Student: The target is a DUF600 family protein from Pseudomonadota: MFTDDQIIYQQIGKLLWSITPFDALEVIYIGMFYDDMKQAGAHWINKDNGEESFYSGFDNPIEQIEDNINTLLEQLQKCTIFKNEPWTHCHISLSDSGKLNMRFAYIPEDDSWPNLFMKGISDLTEDEAENVYSVPREIWEERVRLKNQTF

The starting minibinder is: MSRRLRRFRDRVPPRFRAAFDRRVRLIENDDARYGASAEFEDGRLVYTSRHIFSEGDGTLAIFRTRFVVTDDGEVEFLDVRFEEAPEPRR

Tutor: All structures and binding outcomes here are computed predictions, not measurements.

Student: What does S37->P/H51->T/F53->V do to the binder?

Tutor: It is computed to be favorable and becomes the baseline. Loop residue P37 gives up serine's hydrogen bond to target S53 and rests against target Y55. On the binder's second strand, T51 keeps the hydrogen bond to target Q39, and both T51 and V53 still touch target M37. Threonine and valine branch at the beta carbon, which suits strands and may help, though no swap can be credited alone.

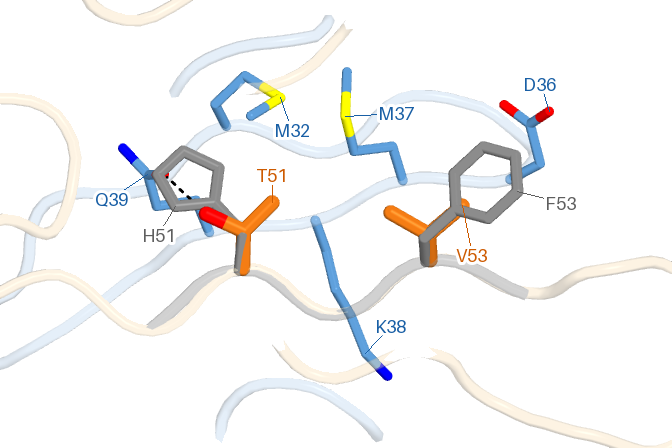
H51->T/F53->V near target M37, K38 and Q39, with old side chains gray, new ones orange and target residues blue. Only one of the repeated predictions is pictured each time, with dashes for its possible hydrogen bonds; the text counts only contacts that most of the models share.

Student: And A38->G/E39->D, in the first strand?

Tutor: The prediction is essentially unchanged, so the baseline stays. Binder position 38 hardly reaches the target either way. The shorter D39 loses glutamate's hydrogen bond to the backbone of target G57 and sits near the similarly charged target E52, apparently at little net cost.

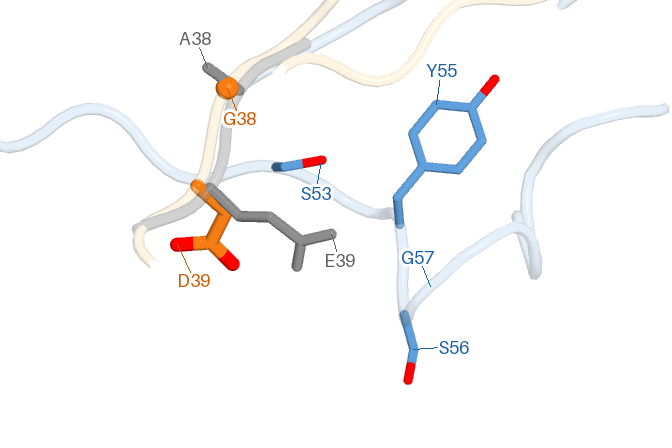
A38->G/E39->D beside target S53, Y55 and G57.

Student: What about T65->S/R66->Q, in the third strand?

Tutor: This pair is computed to be favorable, making it the new baseline. Binder position 65 only grazes target F58, before and after. Q66 stays against F58 but loses arginine's hydrogen bond to the target G57 backbone. Elsewhere, binder D30 gains a hydrogen bond to target H89, which may contribute; the local contacts don't explain the gain.

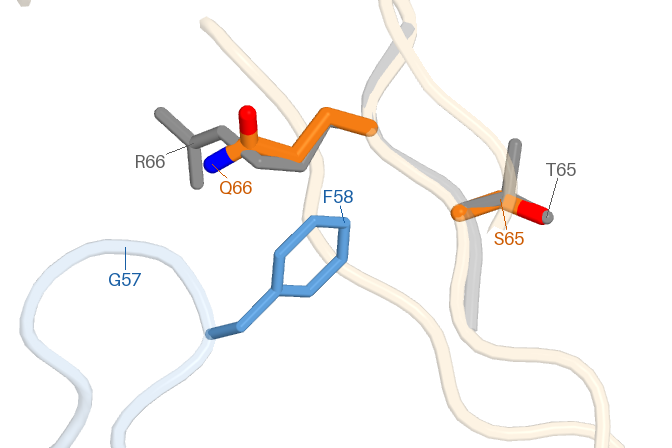
T65->S/R66->Q next to target G57 and F58.

Student: How does V53->L/R64->H fare?

Tutor: Unfavorably, by the computation, so the baseline holds. L53 touches target M37 as valine did. In the third strand, H64 still meets target F58 but loses arginine's salt bridge to target E63, and binder D30 loses its bond to target H89. Histidine is shorter and mostly neutral, probably a poor substitute beside an acid.

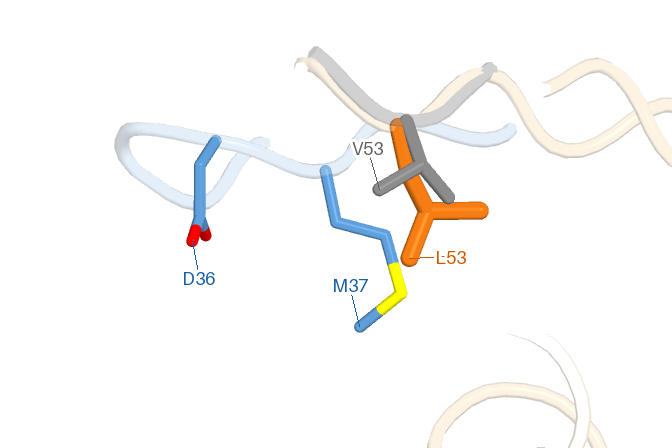
V53->L by target D36 and M37.

Student: What happens with D30->P/Y34->L, in the loop after the second helix?

Tutor: That variant is computed to be strongly unfavorable. Binder Y34 lay against target I30, H89 and F117 and hydrogen-bonded to target Q39 and the M118 backbone; leucine keeps only the I30 contact. P30 cannot make aspartate's bond to target H89, and binder G35 loses its backbone bond to target I30. Proline's rigidity and the missing aromatic ring may together unseat the loop.

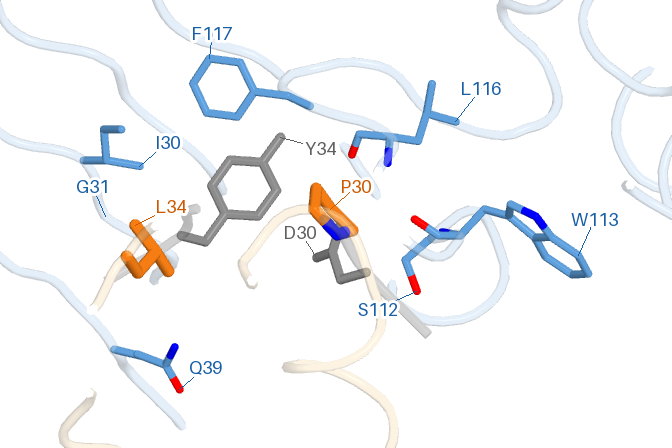
D30->P/Y34->L among target I30, Q39, S112 and F117.

Student: And T48->I/I52->V, in the second strand?

Tutor: It comes out unfavorable in the prediction. I48 keeps threonine's contacts with target Y55 and F58 and adds target G57. V52 retains both the backbone hydrogen bond and the packing with target K38. These contacts offer no clear reason for the decline.

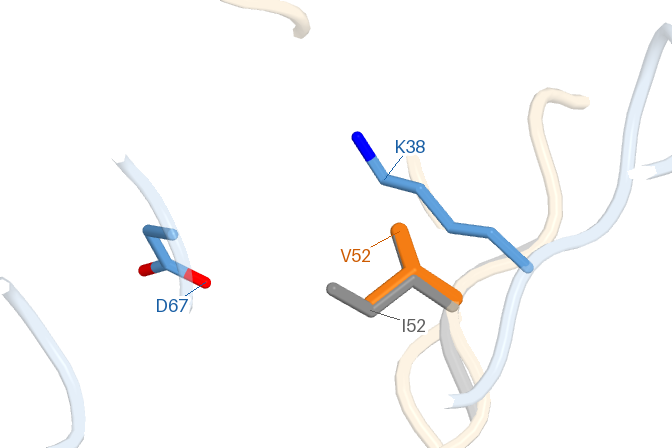
I52->V with target K38 and D67.

Student: What does Y34->N/D79->P give?

Tutor: A result computed to be unfavorable. N34 keeps the backbone bond to target Q39 and touches target H89, but loses target I30, F117 and M118. Binder G35 also loses its bond to I30. A small amide probably cannot fill tyrosine's largely nonpolar site. P79 still touches target F58, although proline may strain the binder's fourth strand.

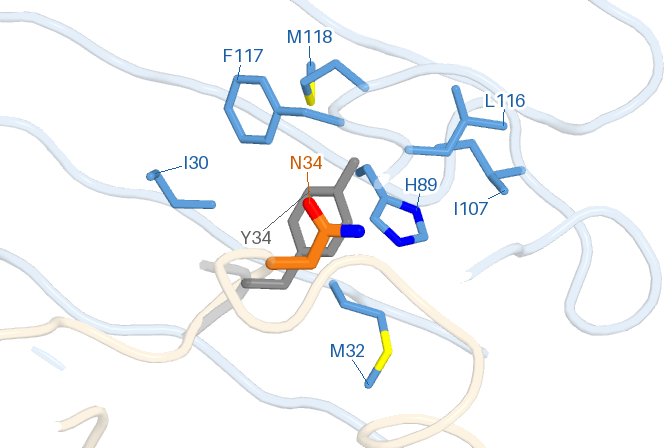
Y34->N facing target I30, H89, F117 and M118.

Student: How about N29->D/P37->R?

Tutor: The predicted effect is unfavorable. At the end of the binder's second helix, D29 preserves the backbone bonds to target S112 and W113. R37 trades target G41 for S53, keeps Y55 and hydrogen-bonds to the G57 backbone. That extra bond isn't enough; perhaps proline's stiffness matters, or the new negative charge is unwelcome.

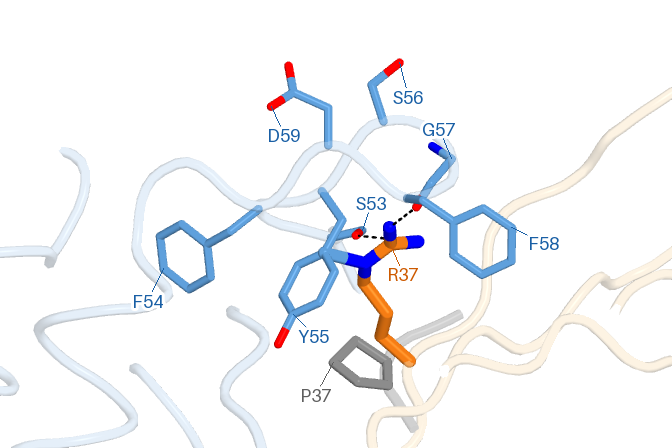
P37->R alongside target S53, Y55 and G57.

Student: And Y34->L/T51->V?

Tutor: Together they are computed to be unfavorable. L34 holds on to target I30, H89 and Q39 but loses F117 and M118, and binder G35's backbone bond goes too. V51 resembles threonine in shape and touches target M37 and Q39, but has no hydroxyl to bond with Q39. Either loss could matter.

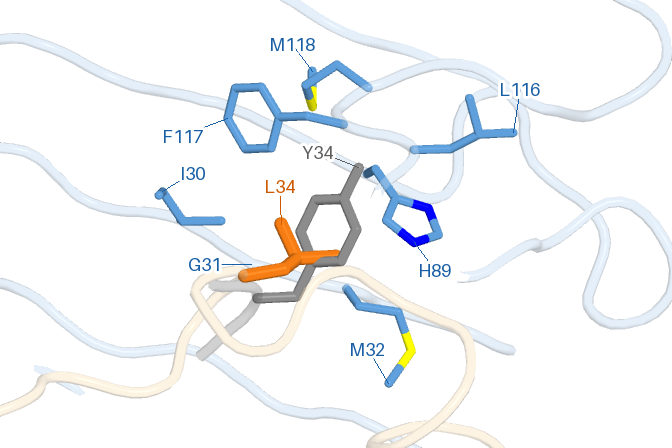
Y34->L near target I30, H89, F117 and M118.

Student: What comes of L26->F/N29->L/Y34->L?

Tutor: The computation finds it unfavorable. In the second helix, F26 keeps leucine's contacts with the target's M32, Y34 and M37 and adds E109. L29 lies against target S112, W113 and P114, but the position's backbone hydrogen bonds vanish. Binder L34 retains only target I30. The added nonpolar contact seems not to repay the lost bonds and tyrosine ring.

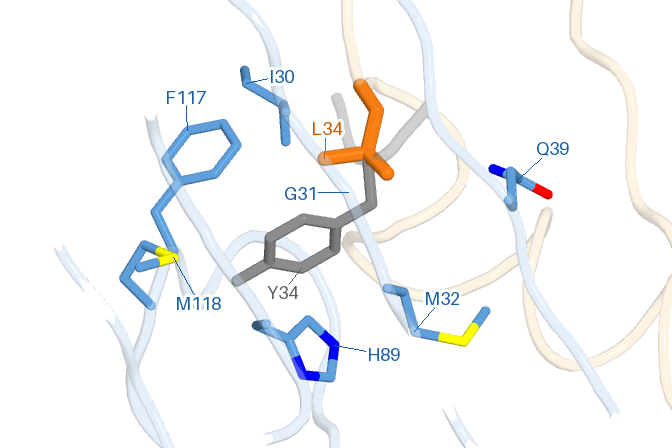
Y34->L with target I30, Q39, H89 and F117.

Student: What about Y34->W/G35->D?

Tutor: This is computed to be unfavorable. W34 touches target I30 and H89, but loses F117 and the hydrogen bonds to Q39 and M118. D35 lacks glycine's backbone bond to I30 and merely brushes target A40 and G41. An aromatic ring alone may not suffice, or the loop may need glycine's freedom to bend.

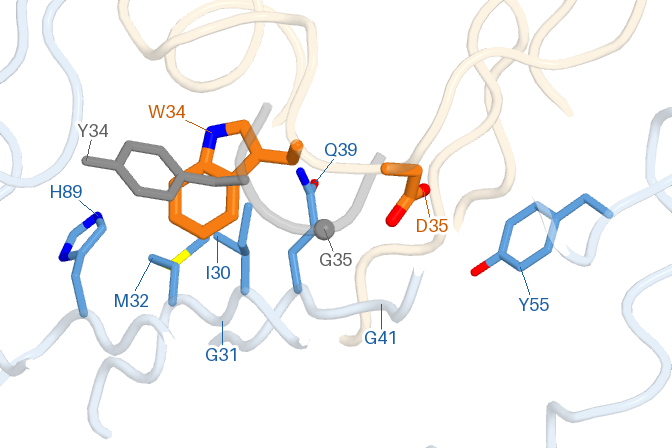
Y34->W/G35->D around target I30, Q39, G41 and H89.

Student: And Y34->R/I52->V/V53->I?

Tutor: Unfavorable, according to the prediction. V52 and I53 preserve the strand's contacts with target K38 and M37. R34 lies against target N115 and F117, abandoning I30, H89 and both of tyrosine's hydrogen bonds. Its charge plausibly suits that site poorly, and new bonds from binder D31 and R33 don't rescue the variant.

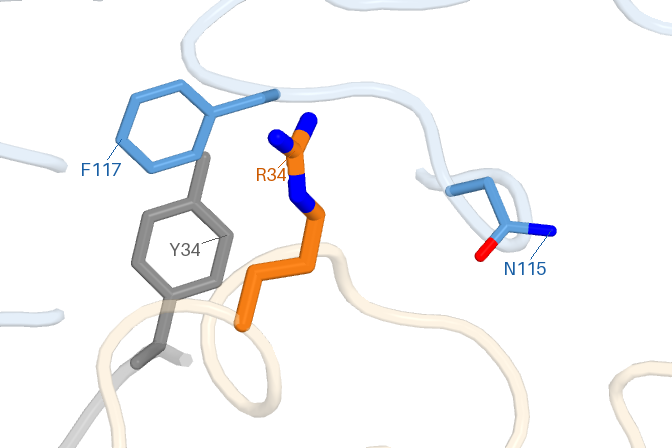
Y34->R near target N115 and F117, with the old binder overlaid on the new pose.

Student: How does D31->T/R64->Y do?

Tutor: It is computed to be unfavorable. Loop residue D31 lay against target N115 and F117, whereas threonine scarcely reaches N115. Y64 keeps target F58 but replaces the salt bridge to target E63 with a hydrogen bond, so, as with histidine, the lost charge may matter. Binder N29 also loses its backbone bonds to target S112 and W113, though its side chain now bonds to S112.

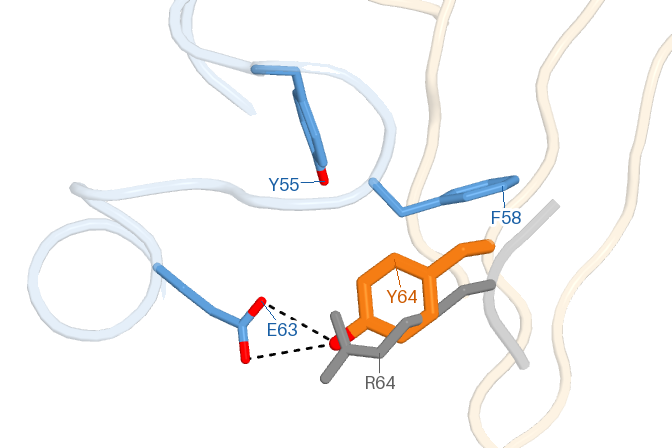
R64->Y beside target Y55, F58 and E63.

Student: What is the effect of R33->H/R50->H/V53->I?

Tutor: The computed effect is very unfavorable. In the second strand, binder R50 formed salt bridges with E63 and D67 on a target helix; histidine makes neither. H33 loses the loop arginine's contact with target F117, while I53 still touches target M37. The missing salt bridges are the likeliest cause, though these swaps aren't separated.

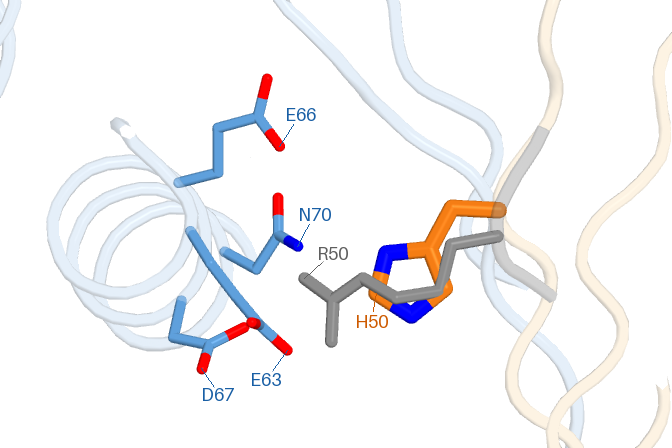
R50->H opposite target E63, E66, D67 and N70.

Student: And D30->K/D31->S?

Tutor: The pair is computed to be unfavorable. K30 makes more contacts than aspartate, touching target M32 and hydrogen-bonding to the target's Y34, H89 and S112. But S31 loses target N115 and F117, and binder N29's backbone bonds disappear. Lysine's gains may come at the expense of how the surrounding loop sits.

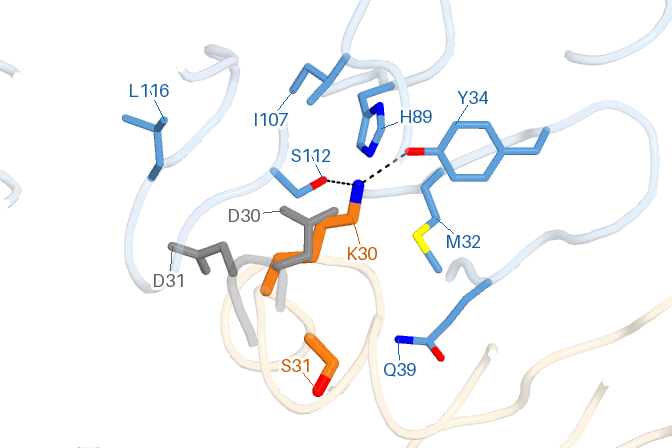
D30->K/D31->S among target M32, Y34, H89 and S112.

Student: What about R22->Q/I27->V/R81->Q?

Tutor: That is predicted to be unfavorable. In the second helix, binder R22 formed salt bridges with target D36 and E109; glutamine keeps the target M37 contact but makes only a hydrogen bond to D36. V27 loses a marginal contact with target Q39, and Q81, in the fourth strand, still touches target F58. Removing the charge at 22 is a plausible cause.

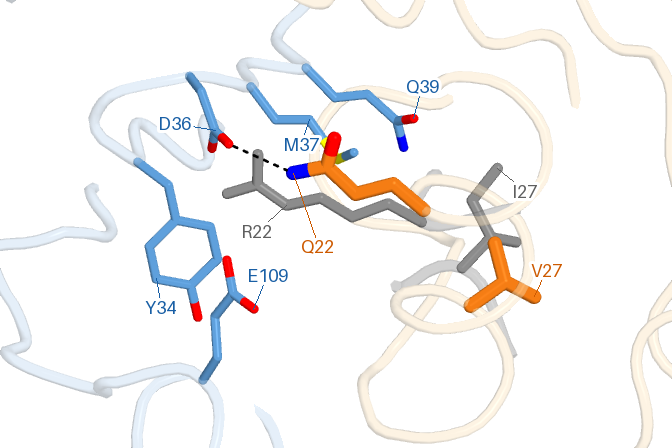
R22->Q/I27->V near target D36, M37, Q39 and E109.

Student: Which design comes out best overall?

Tutor: The baseline carrying S37->P/H51->T/F53->V/T65->S/R66->Q, which is predicted to bind better than the start: MSRRLRRFRDRVPPRFRAAFDRRVRLIENDDARYGAPAEFEDGRLVYTSRTIVSEGDGTLAIFRSQFVVTDDGEVEFLDVRFEEAPEPRR

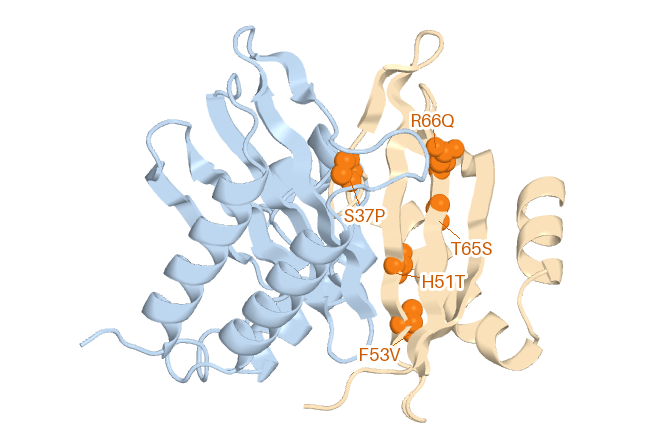
The final complex, with the target pale blue, the binder pale orange and side chains that differ from the start as orange spheres.

Student: So what does this target want from a binder?

Tutor: Every variant combines swaps, so lessons about single positions are inferences. The predictions favor long, positive side chains facing the target's acids: binder R50 toward E63 and D67, R64 toward E63, and R22 toward D36 and E109.

They favor tyrosine at binder 34, its ring against target I30, H89 and F117 and its hydroxyl within reach of the M118 backbone. Around it, they favor keeping binder N29, D30, D31, G35 and P37, which appear to seat the loop.

The binder's second strand pairs with the target backbone through positions 52 and 54. Nearby, the predictions favor compact, branched side chains against target M37: valine at 53, and threonine at 51, whose hydroxyl bonds to target Q39. Binder T48, R64, Q66, D79 and R81 gather around target F58.

They weigh against neutralizing the arginines that form salt bridges, replacing binder Y34, or gaining side-chain contacts at the cost of the loop's backbone hydrogen bonds.